# A nanobody against the flagellar protein FliS

Target, FliS: MSFAHNQAMSAYRTAAAQVPPNVAVVKLYDLAIRSIRLAIVSLGEGKVEDTYIAVNKACQVLRGLTSNLRFSPDNDMADTLKSTYVANMIALHTAFGKPDAARRYAQIAEGLLELRNAWADIAGMPRAKSLLQRSTSNAVRTPL

Starting nanobody: EVQLVESGGGLVQAGGSLRLSCVASGIGYNFDYAAWYRQPPGNERDWVATIVLDEIRYADSVKGRFTVSRDNAKNTLYLQMNSLEPEDTATYYCWDILKDIWGQGTLVTVSS

The predicted pose of the binder on its target:
Amino acid sequence: MSFAHNQAMSAYRTAAAQVPPNVAVVKLYDLAIRSIRLAIVSLGEGKVEDTYIAVNKACQVLRGLTSNLRFSPDNDMADTLKSTYVANMIALHTAFGKPDAARRYAQIAEGLLELRNAWADIAGMPRAKSLLQRSTSNAVRTPL
Amino acid sequence: EVQLVESGGGLVQAGGSLRLSCVASGIGYNFDYAAWYRQPPGNERDWVATIVLDEIRYADSVKGRFTVSRDNAKNTLYLQMNSLEPEDTATYYCWDILKDIWGQGTLVTVSS
């Protein structure tokens, strides 16, 4: 039993218990995307172990999303989402250690962001901006 | 092909300041996934700072003294270096993390 797996599952349960289900899904997508971004940050710092930890956290969140799908004979959406989550988990692991890993991580995160925004529309939440097409402000951004 | 060119290095007294620039050739370039590294004379290349979208991180040795910024309208990444110490003497490089492209470097020498 990995420490990172337990922490990801704990975060999922907390989010699911405190908010409507569609909002909880959006928050879990955001957690997965943040974990992939941390992998890119860690890679930029030359920290191979931290990169691996962040990739595994992202995969654990996707596994949590997969585990909560409801399947029915009349509902192909769950099967499509499962295939998508499994493909993204495979793509994350396959990219690790490759020369183009950072580009692959950014592309995977962008794909998840598109899905996140579809869920956000359903949940009445704001859409998040593209991770690959940020452009217009010249100001230095400082978090408050 | 995109090229990165650092500038702004030079000789400065301890306690002084310098601002480094990294300018990218090419239209529509951005520094949303970039890093600064440095190579002290006779040593290996060390991480200085990383900018990933809206997240900026610094090596402990430069926290509070160095600031990364970018101006994507000018295709430029900046490193503001304040309170310079002789241990900051190095060739400074910018790195596009996604494209895996490095600049040629700019030498910073900090004298006692």
């Amino acid at each position: 039993m990995s420490f990172a797996h337990n922490q990801a599952m704990s975060a999922y349960r907390t989010a699911a218990a405190q908010v409507p289900p569609n909002v909880a899904v959006v928050k879990l997508y955001d957690l997965a995307i943040r974990s992939i971004r941390l992998a890119i940050v860690s890679l930029g710092e030359g920290k191979v172990e931290d990169t691996y930890i962040a990739v595994n956290k992202a995969c654990q969140v996707l596994r949590g999303l997969t585990s909560n799908l409801r399947f029915s004979p009349d509902n192909d959406m769950a099967d499509t989402l499962k295939s998508t989550y499994v493909a993204n988990m495979i793509a994350l692991h396959t990219a690790f250690g490759k020369p183009d890993a950072a580009r692959r991580y950014a592309q995977i995160a962008e794909g998840l962001l598109e899905l996140r925004n579809a869920w956000a529309d359903i949940a009445g939440m704001p859409r998040a901006k593209s991770l690959l097409q940020r452009s217009t402000s010249n100001a230095v951004r400082t978090p408050l | 092909e995109v090229q990165l060119v650092e500038s702004g290095g030079g000789l400065v007294q301890a306690g002084g300041s310098l601002r480094l620039s990294c300018v990218a050739s090419g239209i529509g370039y951005n520094f949303d996934y970039a890093a600064w590294y440095r190579q002290p004379p006779g040593n290996e290349r060390d991480w200085v700072a990383t900018i990933v979208l809206d997240e900026i991180r610094y090596a402990d040795s430069v926290k509070g003294r160095f600031t990364v910024s970018r101006d994507n309208a000018k295709n430029t990444l900046y490193l503001q270096m304040n309170s310079l110490e002789p241990e900051d003497t190095a060739t400074y490089y910018c790195w596009d993390i996604l494209k895996d492209i490095w600049g040629q470097g700019t030498l910073v020498t900090v004298s006692s």

All structures and binding effects here are computed estimates that only experiments could confirm.

## Binder side chains around the target's I40–E45 stretch

Round 1 tested Y33A in the binder's CDR1 (numbering is sequential along each chain). The predicted outcome for engagement of the target was a large loss. Y33 had rested against target I40 and hydrogen-bonded to the backbone of target L131, whereas the alanine variant had no reliable placement. A methyl group probably could not bridge these two parts of FliS, and the parent sequence was kept.

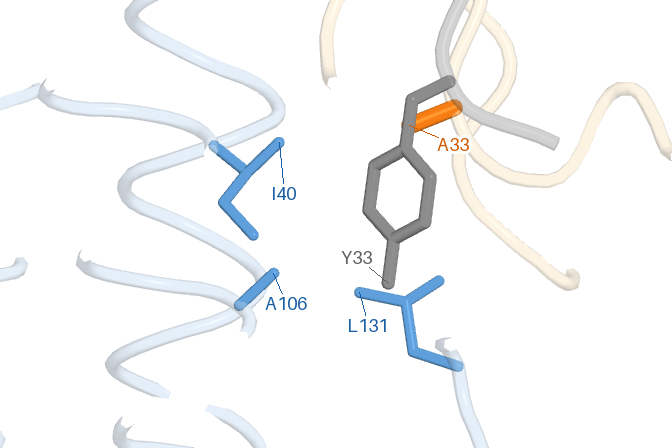
Y33A near target I40, A106 and L131, with the old side chain gray, the new one orange and target residues blue. Throughout, dashed lines are the polar contacts of just the one model drawn; some don't hold up in repeat predictions, and the text doesn't count them.

Carrying R57L in CDR2, the round 2 binder was predicted to be severely impaired in binding, and the swap was dropped. Arginine had lain against target V41 and formed a salt bridge with target E45. With leucine, no dependable complex emerged, suggesting that a nonpolar surface could not make up for the missing charge and reach.

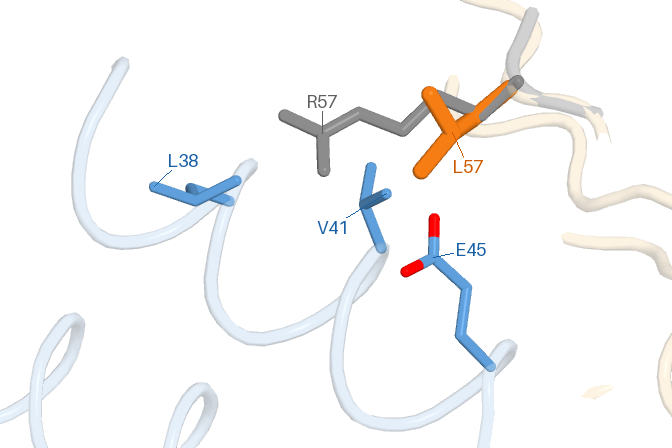
R57L laid onto the earlier pose, with target L38, V41 and E45.

In round 3, the CDR1 variant Y33E was modelled to bind the target far worse, so tyrosine stayed. The contacts with target I40 and L131 gave way to an uncertain pose. Glutamate is longer than alanine, but its charge probably suited this nonpolar neighborhood poorly, and neither replacement supplied a ring.

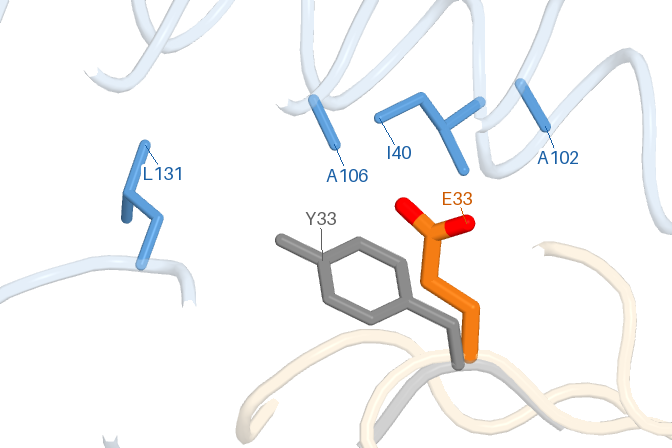
Y33E laid onto the earlier pose, with target I40, A102, A106 and L131.

Round 4's CDR1 variant, N30Q, was expected to bind about as well as the parent sequence and was not adopted. Neither amide held a steady contact with FliS. The pose shifted, giving binder D32 a salt bridge with target R134 but bringing binder R70 near that same positive charge. Attraction and repulsion may have cancelled.

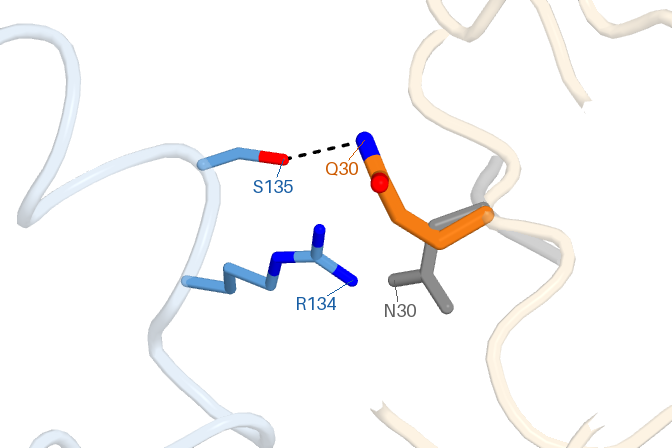
N30Q with target R134 and S135.

For predicted binding, round 5's W95T in CDR3 was very harmful and was discarded. Tryptophan had covered target G44, while the threonine variant could not be positioned with confidence. Glycine leaves the helix backbone exposed, a surface that a broad ring can plausibly cover much better than a small polar group.

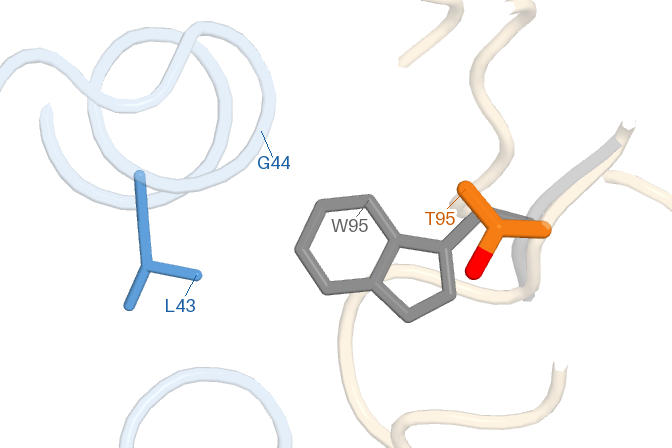
W95T laid onto the earlier pose, with target L43 and G44.

## CDR1 and CDR3 near the target's arginines

Round 6 made Y29E in CDR1. The computed outcome was a large improvement, and this variant became the parent sequence. Neither tyrosine nor glutamate touched the target consistently, so contacts did not explain the gain. A negative charge may have suited an arginine-rich region of FliS at longer range.

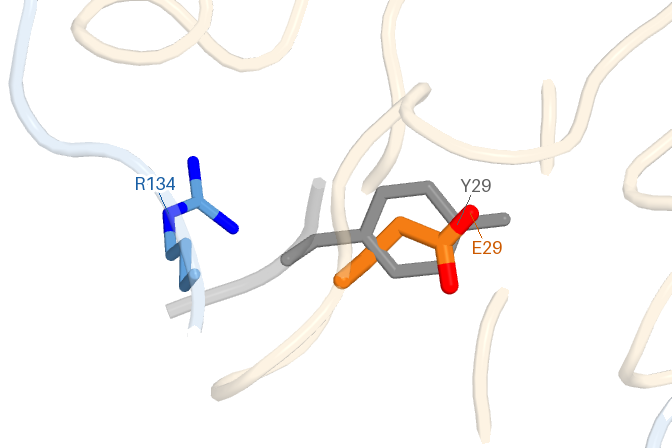
Y29E with target R134.

With N30T in CDR1, the round 7 binder was essentially unchanged in predicted binding, so asparagine remained. It had lacked a steady partner, and threonine only grazed target R134. Together with N30Q, this suggested that position 30 tolerated different neutral polar side chains.

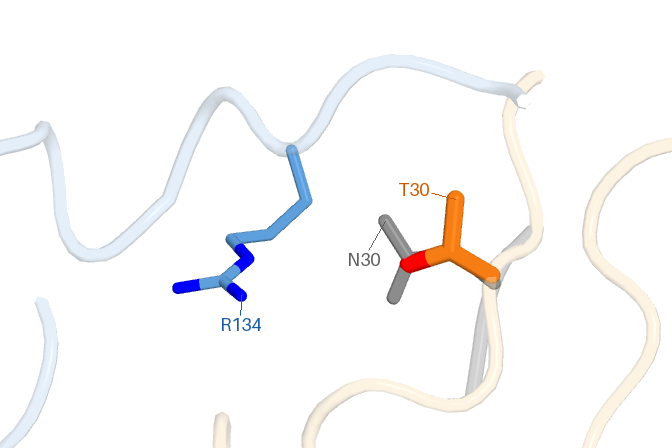
N30T with target R134.

Round 8's CDR3 variant, K99D, was predicted to bind the target better and was carried forward alongside Y29E. Lysine had made no lasting contact, whereas aspartate formed a salt bridge with target R103. The new charge pairing apparently outweighed the loss of binder L98's contact with target A106.

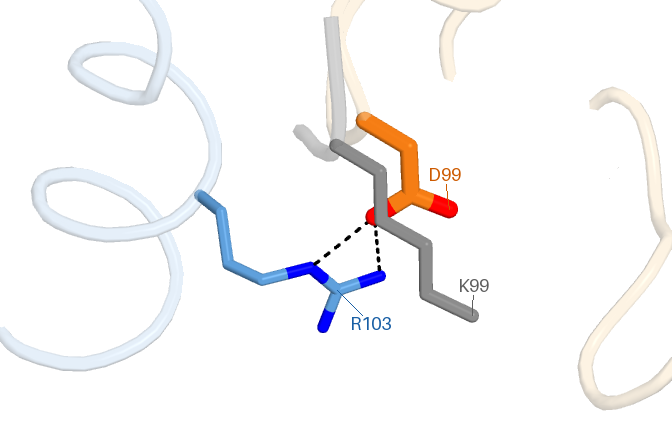
K99D with target R103.

## The CDR2 and CDR3 surfaces

The L53F variant of round 9, altered in CDR2, was expected to bind far less avidly than the parent sequence and was set aside. Phenylalanine touched target R37 and L131 just as leucine had, but binder W95 lost its contact with target L43. The bulkier ring may have disturbed the seating of the binder, although the contacts hardly accounted for so large a drop.

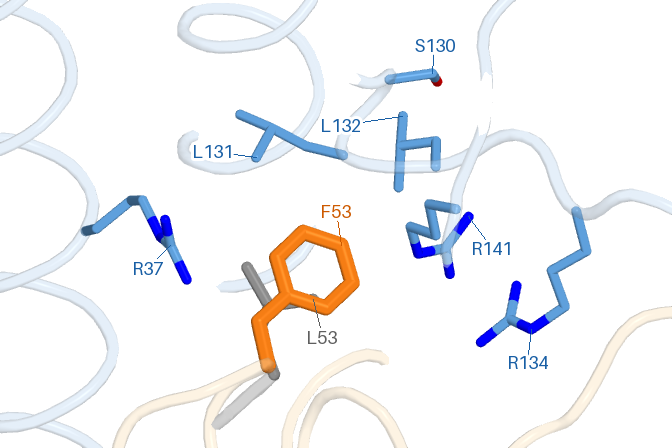
L53F with target R37, L131, R134 and neighboring residues.

For modelled binding, round 10's I56K in CDR2 was harmful, and isoleucine was retained. Neither side chain engaged the target steadily, leaving the loss unexplained by contacts. Added positive charge may have been unfavorable near the target's arginines, or the swap may have unsettled the loop.

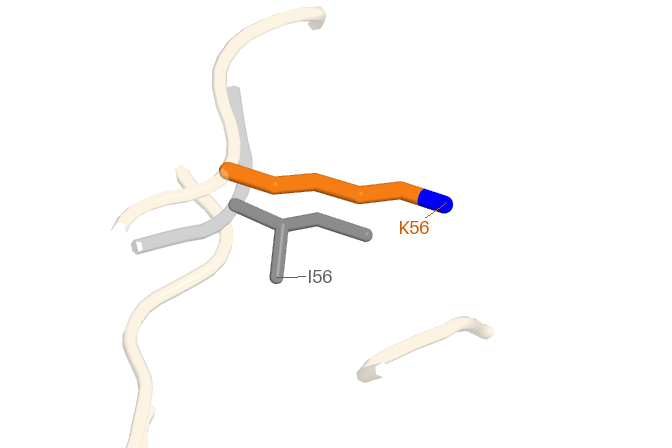
I56K, with no target residue close enough to be drawn.

Round 11 tried L98V in CDR3. The predicted result for target engagement was a large loss, so the parent sequence stood. Leucine had nestled against target A102 and R103, but the valine variant found no convincing binding position. Although both are hydrophobic, valine is shorter and branches next to the backbone, so it probably could not fill the same space.

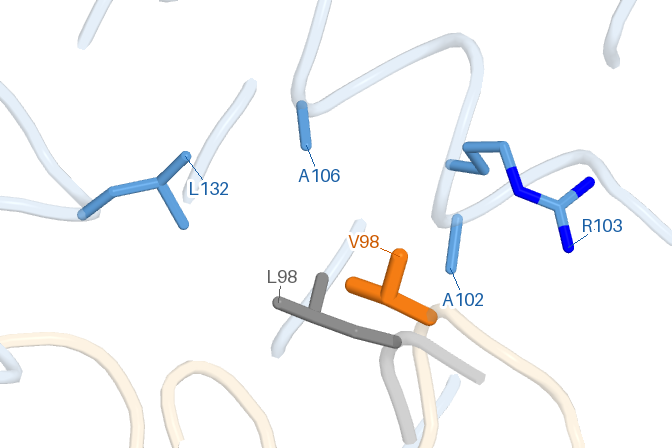
L98V with target A102, R103, A106 and L132.

Carrying I97M in CDR3, the round 12 binder was about level with the parent sequence in computed binding, and the swap was not kept. Isoleucine had touched target G44, and the flexible methionine also reached target I40, L43 and A102. Elsewhere, binder Y33 met target A106, binder Y37 settled against target G44, and the backbone of binder L98 hydrogen-bonded to target R103. These additions brought no clear benefit, a reminder that more contacts need not mean a better design.

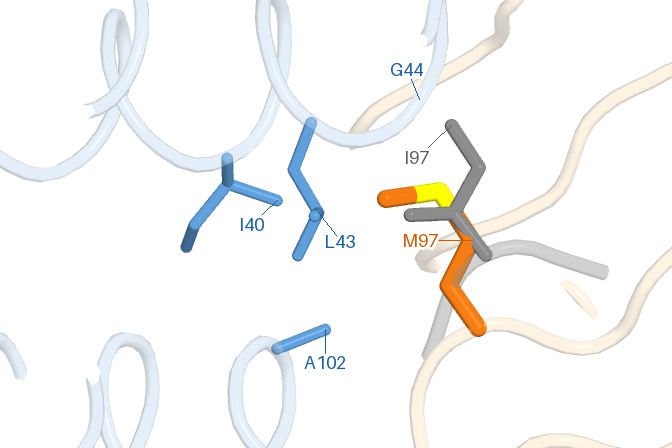
I97M with target I40, L43, G44 and A102.

In round 13, the CDR3 variant D100N was modelled to bind the target better, and the swap joined Y29E+K99D in the parent sequence. Aspartate had only brushed target P99, while asparagine hydrogen-bonded to its backbone. Proline offers only a carbonyl oxygen for such a bond, so an amide that can donate hydrogen was plausibly the better partner. The pose also shifted, with binder L98 trading target A102 for L132.

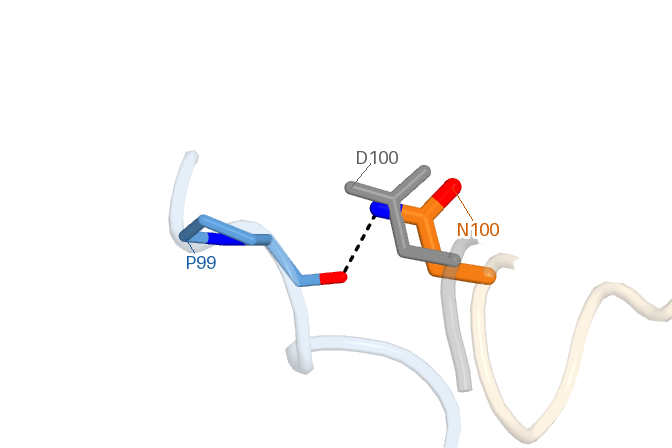
D100N with target P99.

## Polar and nonpolar contacts across the three CDRs

Round 14 returned to Y33E in CDR1. The variant was expected to bind far less avidly than the updated parent sequence and was again rejected. Tyrosine had still linked target I40 with the L131 backbone, and glutamate again left the complex poorly defined. Gains elsewhere had apparently not relieved the need for this ring.

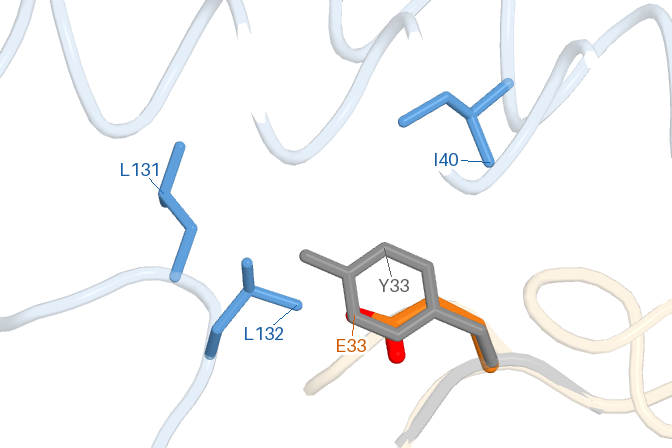
Y33E laid onto the earlier pose, with target I40, L131 and L132.

For predicted binding, round 15's L53I in CDR2 was inconsequential, so leucine stayed. In this parent sequence leucine lay against target R37, and isoleucine touched both R37 and target L131. Set beside L53F, the result suggested room for an aliphatic group of this size but not for a larger ring.

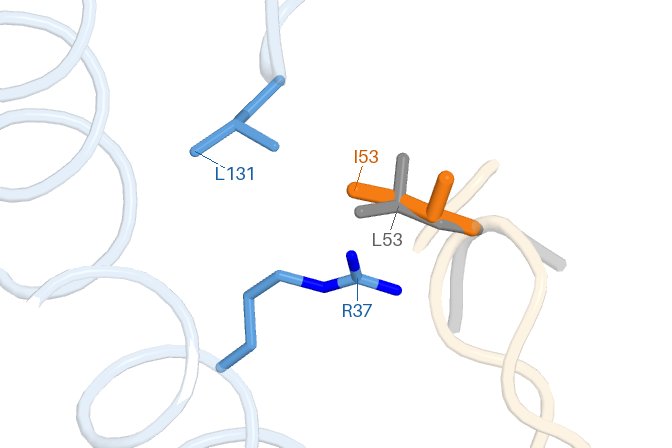
L53I with target R37 and L131.

Round 16 made D99G in CDR3. The computed outcome was a loss, and aspartate was kept. Glycine gave up the salt bridge with target R103, and in the shifted pose binder L98 left target R103 and L132. Hydrogen bonds appeared from the binder's G28 backbone to target R134, and from binder D32 and N72 to the target's S135 backbone, but apparently did not compensate.

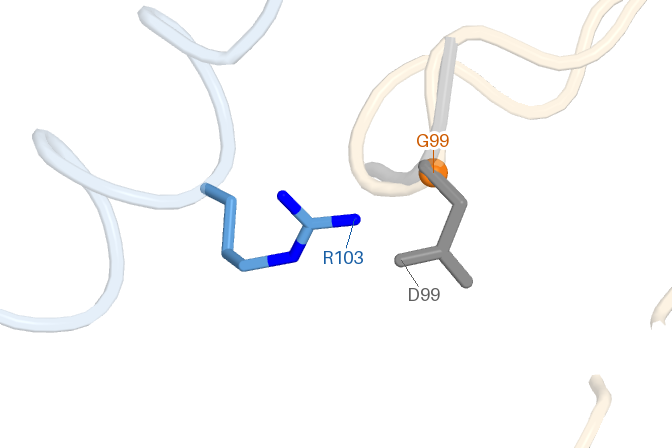
D99G with target R103, the old binder laid onto the new pose.

With A35D in CDR1, the round 17 binder was greatly impaired in predicted binding, and the swap was abandoned. Alanine had made glancing contact with target G44, and the aspartate variant gave no trustworthy pose. A larger, charged group was probably hard to bury there, particularly near the target's acidic E45.

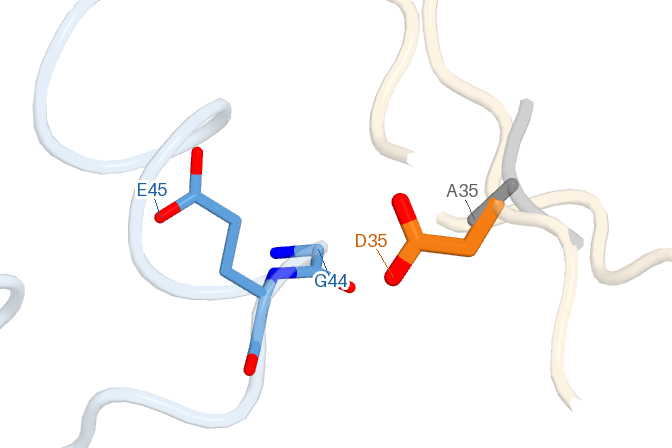
A35D laid onto the earlier pose, with target G44 and E45.

Round 18's CDR3 variant, D99Y, was predicted to bind the target worse and was not taken forward. Tyrosine leaned on target R103 in place of the salt bridge. The pose shifted, binder N72 hydrogen-bonded to the target's S135 backbone, and binder L98 lost target L132. Since lysine, glycine and tyrosine all fell short of aspartate, negative charge seemed to be what mattered here.

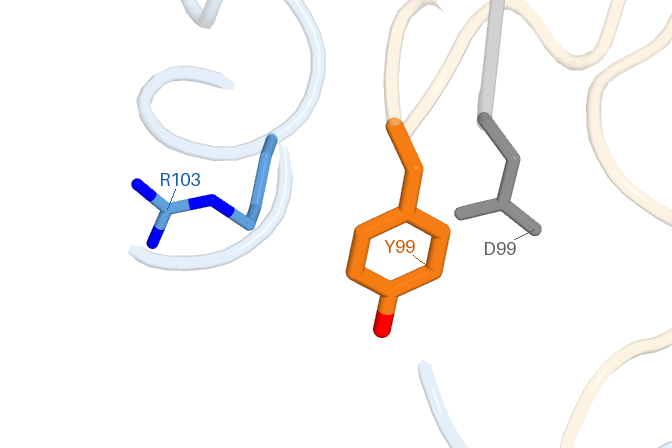
D99Y with target R103.

## The interface as a whole

The best design carried Y29E+K99D+D100N and was predicted to bind far better than the starting nanobody, with a confidently modelled interface.

Final nanobody: EVQLVESGGGLVQAGGSLRLSCVASGIGENFDYAAWYRQPPGNERDWVATIVLDEIRYADSVKGRFTVSRDNAKNTLYLQMNSLEPEDTATYYCWDILDNIWGQGTLVTVSS

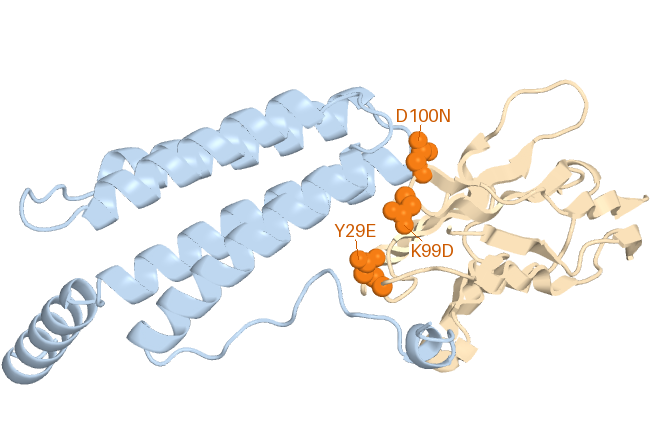
The final complex, with the target pale blue, the binder pale orange and side chains that differ from the start as orange spheres.

In this complex, binder E29 formed a salt bridge with target R103 and touched target L132, contacts not seen when it was introduced. The binder's framework also took part, with Y37 hydrogen-bonding to the backbone of target G44 and G46, and W47 lying against target E45.

On the target's I40–G44 surface, the predictions favored the binder's large aromatics, Y33 and W95, with a small alanine at 35 and either isoleucine or methionine at 97. They preferred leucine or isoleucine at binder position 53, against target R37, and leucine at 98, against target R103 and L132.

Around these contacts, the predictions favored complementary charges: binder R57 for target E45, and binder E29 and D99 for target R103. Binder D54 paired with target R37 but was never varied. A hydrogen-bond donor at binder position 100 suited the target's P99 backbone, while position 30 was tolerant.

The predictions argued against shrinking the binder's side chains at 33, 95 or 98, placing acids at 33 or 35, introducing phenylalanine at 53 or lysine at 56, and giving up the salt bridges at 57 or 99.